# A nanobody against a MoaD/ThiS family protein

Target, a MoaD/ThiS family protein: MRVELFGMARALAGTATVEIRADGALTYAEFVRALADAIPSMVPGVIAPSRDALVEPNLVLLDGRRAPREGERFGDGDRPCVLFLASGG

Starting nanobody, numbered sequentially along the chain: QVQLVETGGGLVQAGGSLRLSCAASGNTFVLIKMGWYRQAPGKQRELVAAISLLGSTKYADSVQGRFTISRDNAKNAVYLQMNSLTPEDTAVYFCNAKKRDLDNPYESYDYWGQGTQVTVSS

A model of the two together, with the target as the first chain:
């Protein structure tokens, strides 16, 4: 699964994209775990030590439009990305 | 790079309702905020309502409880339901979208529609 990286995730990964190991579509928790396996340096700054969630304000967006729904499985066709979305005022 | 098209404006009697719609097209990757501003003759443009990518809303005090903003992220569309309209709501209503600068995550760009007239008669 190809993942686009922005903000802190990109800085820690040293690359704009990463290929993570996936056998088909993943849930959010499975995605975060696979990301931690591929890029250990993202723990703990972007990925929580539990390796099943991102640390605010980092989030996953699908097609740059929405966060995954609870329990949703997503793959390459959903254009997953990790980005830093600082809350404003 | 982002085009915004408003629809739903028009003439309505006081106490009536209108629903504004705005669709974004073009380079719409990560529209962090969408919203509605209005400008009456001789006045400054003012925020009416805004909604974030994650669903957080903000309203001007003068419309709180009467107007409801909503967003369809799959369509990159934003809507404004306007109820209990008064002549003071008469203005040109502008759709706004804020796009995140992916290379500088503390910066963003604003895009504006051409505006749609809302006229509330007594």
């Amino acid at each position: 699964m190809r993942v686009e990286l922005f903000g802190m995730a990109r800085a820690l990964a040293g690359t704009a994209t990463v290929e993570i190991r996936a056998d088909g579509a993943l849930t959010y928790a499975e995605f975060v775990r696979a990301l931690a396996d591929a890029i250990p340096s993202m723990v703990p700054g972007v990925i929580a030590p539990s390796r099943d969630a991102l640390v605010e304000p980092n989030l996953v967006l699908l097609d740059g439009r929405r966060a995954p729904r609870e329990g949703e499985r997503f793959g390459d066709g959903d254009r997953p990305c990790v980005l830093f979305l600082a809350s404003g005022g | 790079q982002v085009q915004l098209v408003e629809t739903g404006g028009g003439l309505v009697q006081a106490g009536g309702s209108l629903r504004l719609s705005c669709a974004a097209s073009g380079n719409t990757f990560v529209l962090i905020k969408m919203g509605w501003y209005r400008q009456a003759p001789g006045k400054q443009r003012e925020l009416v309502a805004a909604i974030s990518l994650l669903g957080s809303t903000k309203y001007a005090d003068s419309v709180q409880g009467r107007f409801t903003i909503s967003r369809d992220n799959a369509k990159n569309a934003v809507y404004l339901q306007m109820n209990s309209l008064t002549p003071e709501d008469t203005a040109v209503y502008f759709c706004n979208a804020k796009k995140r600068d992916l290379d500088n995550p503390y910066e963003s760009y604003d895009y504006w529609g051409q505006g749609t007239q809302v006229t509330v008669s007594s």

All structures and binding effects here were predicted by a model, and experiments might show something different.

## CDR3 and the target's Phe84

The first mutant, p.Tyr106Phe, left predicted binding unchanged. The binder's Tyr106 had packed against the target's Phe84 and Ala86, whereas phenylalanine kept only Phe84. Framework Asn73 also gained packing with the target's Arg65. The tyrosine hydroxyl appeared dispensable, and the starting sequence remained the working design.

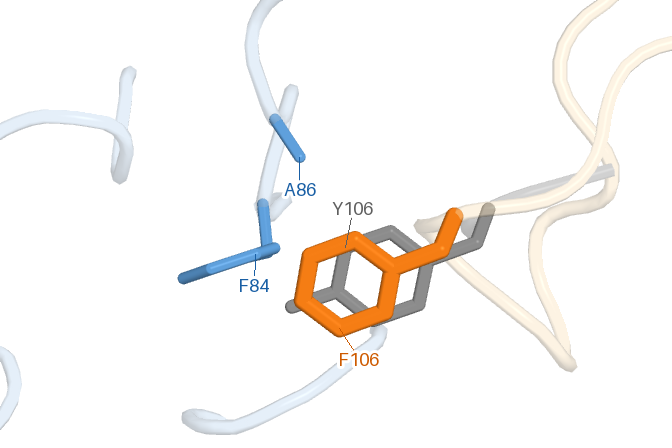
The p.Tyr106Phe site beside Phe84 and Ala86, with the old side chain gray, the new one orange and target residues blue. Dashes in these pictures mark polar contacts in a single prediction; the text counts only contacts that most of the models share.

With p.Pro105Trp, predicted affinity was again about the same. Proline had only grazed the target's Phe84, while the broad indole ring lay against Gly7, Met8 and Phe84. Covering more surface brought no evident benefit, and the mutation was not kept.

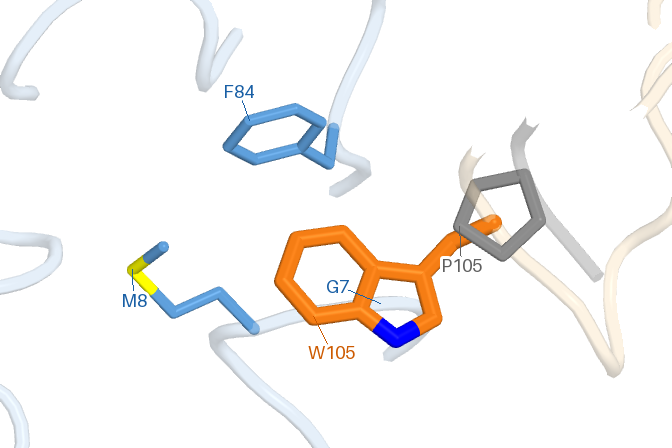
The p.Pro105Trp site with the target's Gly7, Met8 and Phe84.

## CDR1, CDR2 and the target's Leu59

The pair p.Leu31Ser and p.Leu54Gly scored below the working design. The binder's Leu31 had scarcely reached the target's Gly64, but Leu54 had packed on Leu59. Glycine removed that hydrophobic side chain, a plausible cost, although the mutant had no reliable pose and neither mutation was tested alone.

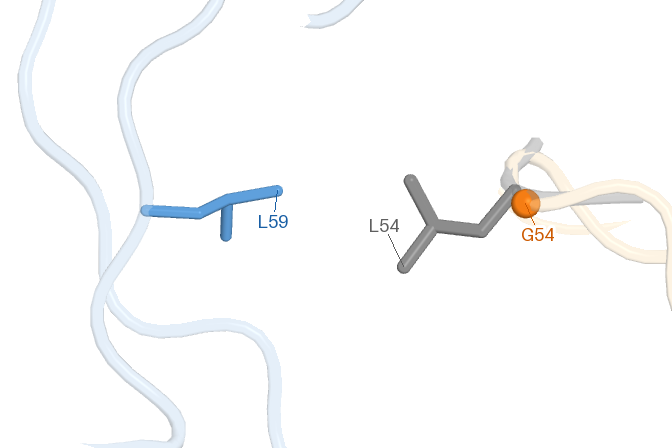
The p.Leu54Gly site near the target's Leu59, with the mutant overlaid on the earlier design's pose.

## The target backbone from Phe84 to Ala86

Predicted affinity was higher with p.Arg100Gln. In CDR3, arginine had made only glancing contact with the target's Phe84, Leu85 and Ala86, whereas glutamine hydrogen-bonded to the backbone of Phe84 and Ala86. A shorter, neutral amide that can both donate and accept hydrogen bonds probably suited this exposed main chain. The mutant became the working design.

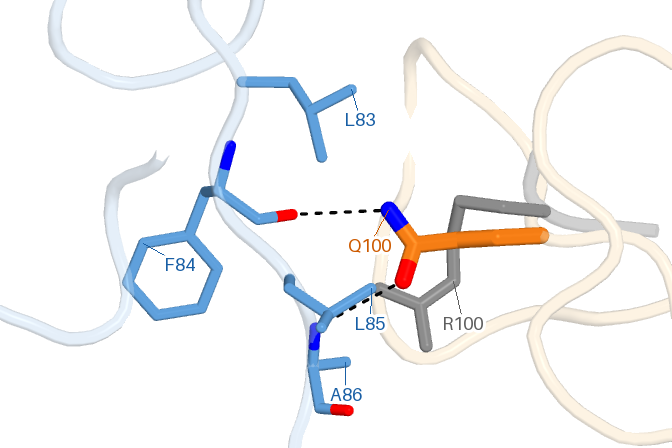
The p.Arg100Gln site with the target's Leu83, Phe84, Leu85 and Ala86.

## The CDR loops around the target's Leu61 and Leu85

Combining p.Leu53Phe with p.Tyr106Val greatly reduced predicted binding. The binder's Leu53 had rested on the target's Leu61, and Tyr106 on Phe84 and Ala86. A rigid ring may have fitted poorly at 53, but the mutant could not be placed with confidence and the two effects could not be separated.

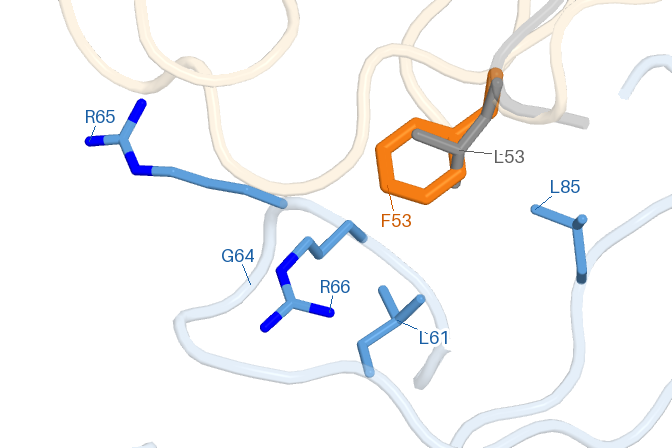
The p.Leu53Phe site with the target's Leu61, Gly64, Arg65, Arg66 and Leu85.

The mutant carrying p.Leu54Trp and p.Pro105Ile was strongly disfavored by the calculation. In the working design, Leu54 packed on the target's Leu85 and Pro105 on Phe84. No dependable pose emerged. Since position 105 had already accepted tryptophan, bulk at 54 was the likelier problem, though unproven.

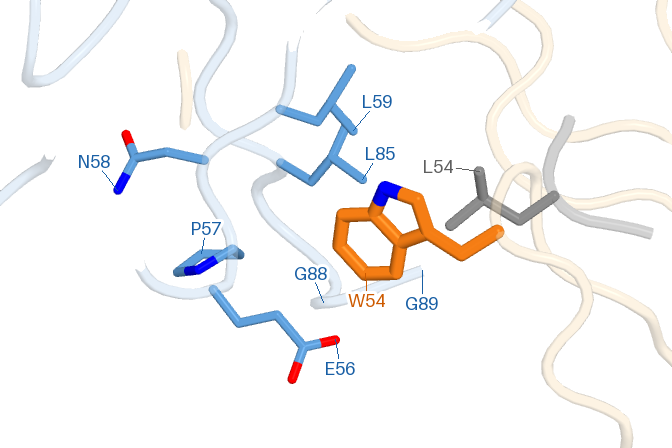
The p.Leu54Trp site with the target's Glu56, Pro57, Asn58, Leu59, Leu85, Gly88 and Gly89.

On its own, p.Leu53Gly scored far below the working design. It removed the side chain that had packed on the target's Leu61, and the model no longer settled on a binding pose. This single mutation suggested that CDR2 needed hydrophobic packing here, although glycine may also have loosened the loop.

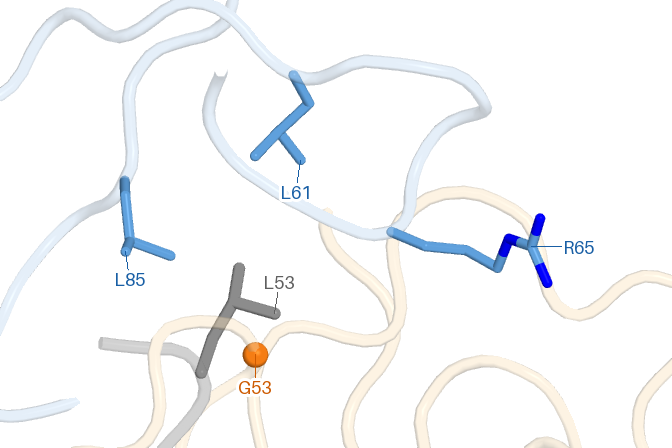
The p.Leu53Gly site with the target's Leu61, Arg65 and Leu85.

Together, p.Val30Leu and p.Leu54Phe were predicted to destabilize the complex severely. The binder's Val30 had packed on the target's Leu61 and Leu83 while its backbone hydrogen-bonded to that of Gly64, and Leu54 had met Leu85. Both replacements were hydrophobic but larger, so crowding could explain the lack of a trustworthy pose.

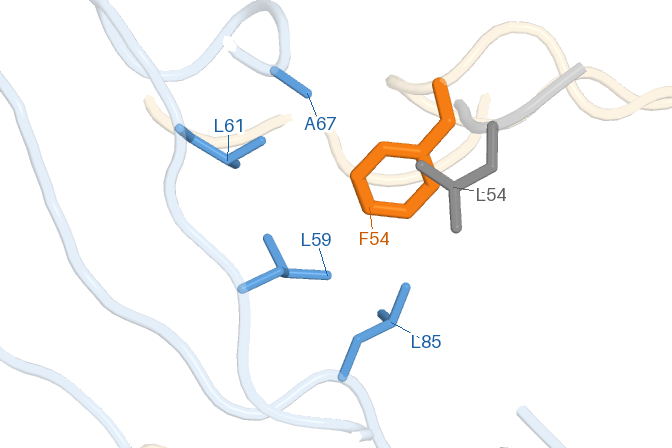
The p.Leu54Phe site with the target's Leu59, Leu61, Ala67 and Leu85.

Predicted affinity was much lower for p.Leu31Tyr with p.Leu54Arg. A large ring replaced a leucine that had only brushed the target's Gly64, and a charged side chain replaced the leucine against Leu85. With the mutant's placement uncertain, the contacts did not reveal which change was responsible.

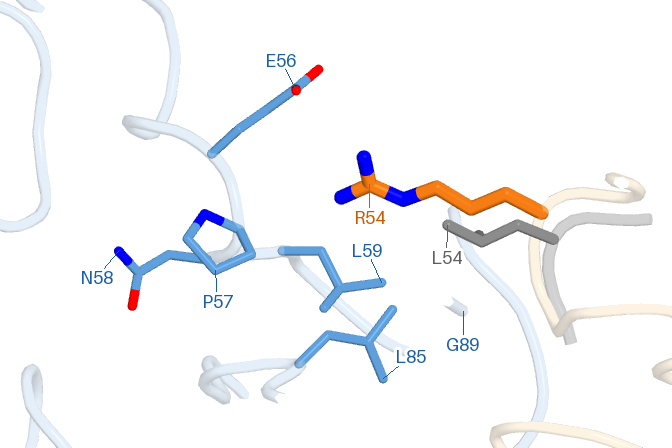
The p.Leu54Arg site with the target's Glu56, Pro57, Asn58, Leu59, Leu85 and Gly89.

The triple mutant p.Thr28Ile, p.Leu53Pro and p.Asp103Leu was also heavily disfavored by the calculation. The binder's Thr28 had lightly touched the target's Gly64 and Arg65, Leu53 had packed on Leu61, and Asp103 had formed a salt bridge with Arg10. Leucine could not preserve that charge pair, and proline may have distorted CDR2, but there was no credible pose in which to check.

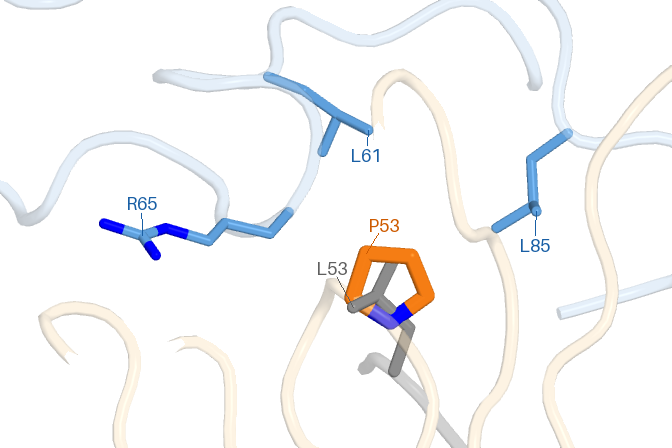
The p.Leu53Pro site with the target's Leu61, Arg65 and Leu85.

## CDR1 and CDR3 along the target's C-terminal region

Predicted binding was sharply reduced by p.Phe29His, p.Gln100Ile and p.Tyr106Trp together. The binder's Phe29 had nestled among the target's Phe6, Asp63, Gly64 and Arg79, Gln100 had bonded to the backbone of Phe84 and Ala86, and Tyr106 had packed on those same residues. Histidine offered a more polar ring, isoleucine no side-chain hydrogen bonds and tryptophan extra bulk. Any could have contributed, and the pose was unresolved.

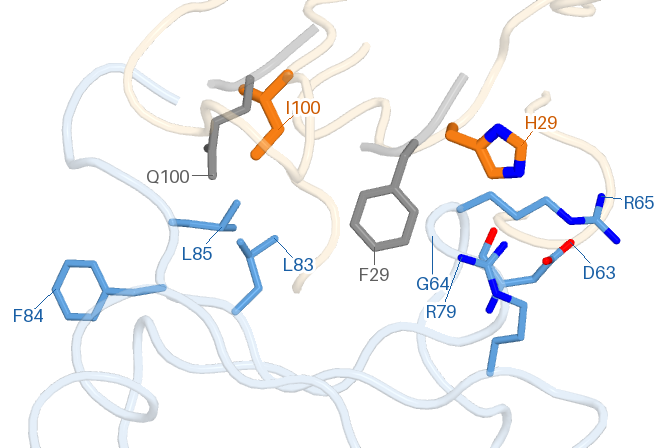
The p.Phe29His and p.Gln100Ile sites with the target's Asp63, Gly64, Arg65, Arg79, Leu83, Phe84 and Leu85.

The combination of p.Ile32Gln, p.Lys33His and p.Gln100Tyr scored far below the working design. The binder's Ile32 had packed on the target's Leu85, and Lys33 had hydrogen-bonded to the Gly88 backbone. Placing a polar group against leucine while removing the Gln100 amide was plausibly costly, though no convincing pose was found.

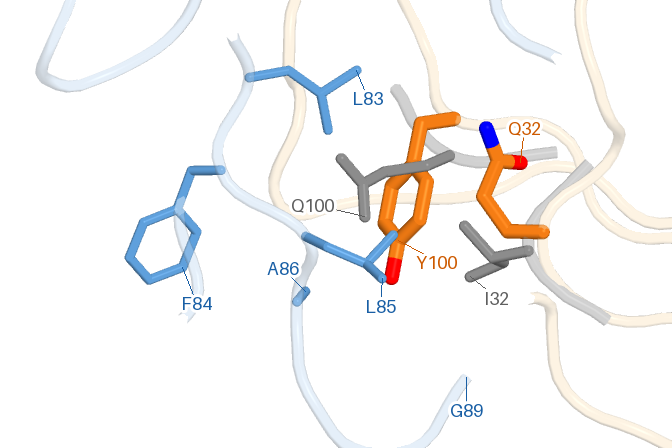
The p.Gln100Tyr and p.Ile32Gln sites near the target's Leu83, Phe84, Leu85, Ala86 and Gly89, with the mutant overlaid on the earlier design's pose.

For p.Leu31Ile, p.Lys33Arg and p.Gln100Leu, predicted binding was essentially unchanged. The binder's Ile31 grazed the target's Gly64 as leucine had, and Arg33 merely brushed Gly88 where lysine had bonded. Leu100 traded the glutamine's hydrogen bonds for faint contact with Leu83, Phe84 and Leu85, and the binder's Leu54 lost its packing on Leu85. The contacts did not explain why these losses cost so little. The working design stayed as it was.

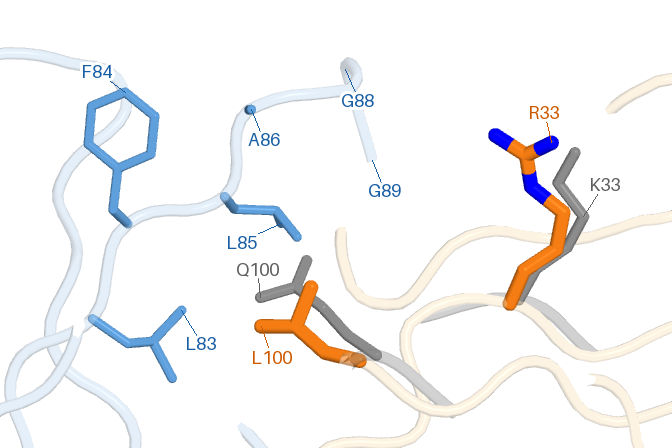
The p.Gln100Leu and p.Lys33Arg sites with the target's Leu83, Phe84, Leu85, Ala86, Gly88 and Gly89.

Pairing p.Lys33Ser with p.Gln100Trp gave a much lower predicted affinity. Serine was probably too short to reach the target's Gly88 as lysine had, and tryptophan may have crowded the backbone of Phe84 and Ala86, where glutamine had bonded. Both explanations remained tentative without a reliable pose.

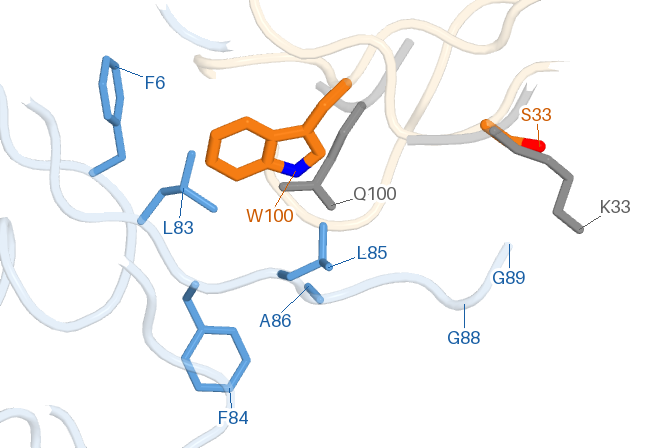
The p.Gln100Trp and p.Lys33Ser sites with the target's Phe6, Leu83, Phe84, Leu85, Ala86, Gly88 and Gly89.

## CDR2 and the target surface around Leu59 and Leu61

The mutations p.Lys33Arg, p.Leu53Ile and p.Pro105Arg were jointly favored by the calculation. Where leucine had packed only on the target's Leu61, Ile53 also reached Arg65 and Leu85, and the binder's Gln100 gained packing on Leu85 and Ala86. Meanwhile Arg33 gave up the hydrogen bond to Gly88, Arg105 left Phe84 without finding a steady partner, and the binder's Asp103 lost its salt bridge to Arg10. Better hydrophobic packing may have outweighed these losses, but no mutation could be credited alone. All three entered the working design.

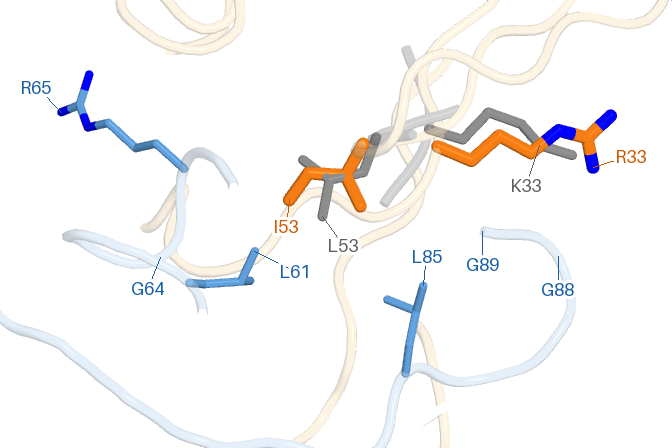
The p.Leu53Ile and p.Lys33Arg sites with the target's Leu61, Gly64, Arg65, Leu85, Gly88 and Gly89.

Adding p.Ile32Leu, p.Leu54Tyr and p.Leu102Ile was predicted to destabilize the complex greatly. The binder's Ile32 had packed on the target's Leu85, Leu54 on Leu59 and Leu85, and Leu102 on Phe6 and Leu83. The pose became uncertain, as with the other aromatics at 54, although altered branching at 32 or 102 could also have spoiled the fit.

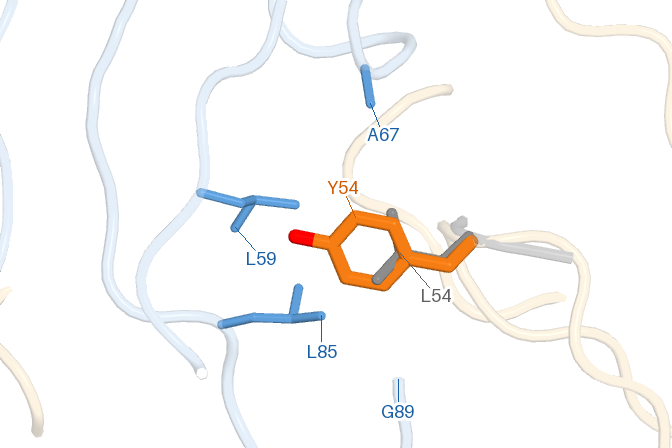
The p.Leu54Tyr site near the target's Leu59, Ala67, Leu85 and Gly89, with the mutant overlaid on the earlier design's pose.

Predicted binding was improved by p.Leu54Arg with p.Tyr106Asn. Arginine kept leucine's packing on the target's Leu59 and Leu85 and added a salt bridge to Glu56, as suited a long aliphatic stem with a charged tip. Asn106 made no lasting contact, whereas tyrosine had by then packed on Gly7 and Phe84 and bonded to the Met8 backbone. The salt bridge was a likely contributor, but Arg54 had fared badly alongside p.Leu31Tyr in an earlier background, so its value may have depended on context. Both mutations joined the working design.

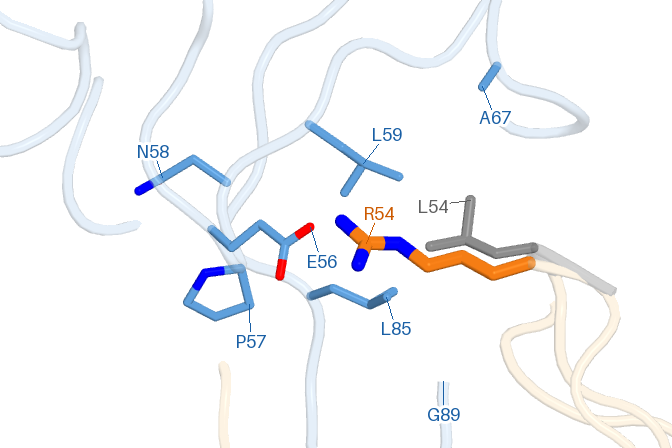
The p.Leu54Arg site with the target's Glu56, Pro57, Asn58, Leu59, Ala67, Leu85 and Gly89.

## Binder position 100 and the target backbone

Introduced alone, p.Gln100Leu scored far below the working design. Glutamine's hydrogen bonds to the backbone of the target's Phe84 and Ala86, and its packing on Ala86, gave way to marginal contact with Leu83, Phe84 and Leu85. Elsewhere, the binder's Val30, Ser52 and Arg54 lost their packing on Leu83, Gly89 and Leu85, respectively. The amide thus seemed to help seat this design, although the same mutation had been tolerated in an earlier combination. Gln100 was retained.

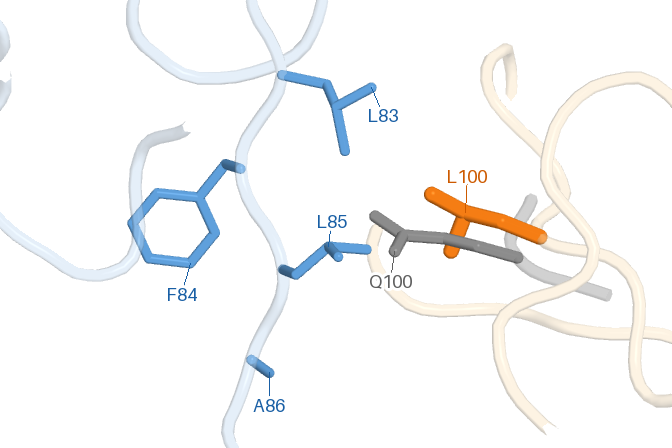
The p.Gln100Leu site with the target's Leu83, Phe84, Leu85 and Ala86.

## The complex as a whole

The best design carried p.Lys33Arg, p.Leu53Ile, p.Leu54Arg, p.Arg100Gln, p.Pro105Arg and p.Tyr106Asn. Its predicted affinity was far higher than that of the starting nanobody, with moderate confidence in the modelled interface.

Final sequence: QVQLVETGGGLVQAGGSLRLSCAASGNTFVLIRMGWYRQAPGKQRELVAAISIRGSTKYADSVQGRFTISRDNAKNAVYLQMNSLTPEDTAVYFCNAKKQDLDNRNESYDYWGQGTQVTVSS

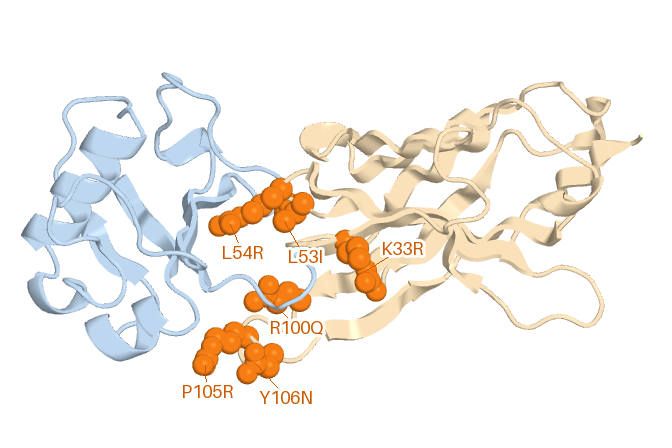
The whole final complex, with the target pale blue, the binder pale orange and side chains that differ from the start as orange spheres.

The predictions favored compact aliphatic side chains on the target's leucine-rich surface: Val30 against Leu61 and Leu83, Ile32 against Leu85, Ile53 against Leu61 and Leu85, and Leu102 against Phe6 and Leu83. The binder's Phe29 supplied an aromatic ring among Phe6, Asp63, Gly64 and Arg79. Of these positions, only 53 was mutated alone.

Around that core, the favored design had polar partners for the target's backbone: Gln100 for Phe84 and Ala86, Ser52 for Gly89, the Val30 main chain for Gly64, and Asn73 for Arg65, whose side chain also bonded to the binder's Ala74 backbone. Glutamine at 100 had the clearest support. At 54, arginine combined hydrophobic packing with a charge matched to the target's Glu56. Contacts from binder positions 33, 103, 105 and 106 appeared expendable.

The calculation disfavored glycine at 53 and, in the final background, leucine at 100. With less certainty, because they came only in combinations, it also argued against proline or phenylalanine at 53, glycine at 54, isoleucine at 100, and aromatic rings at 54 or 100.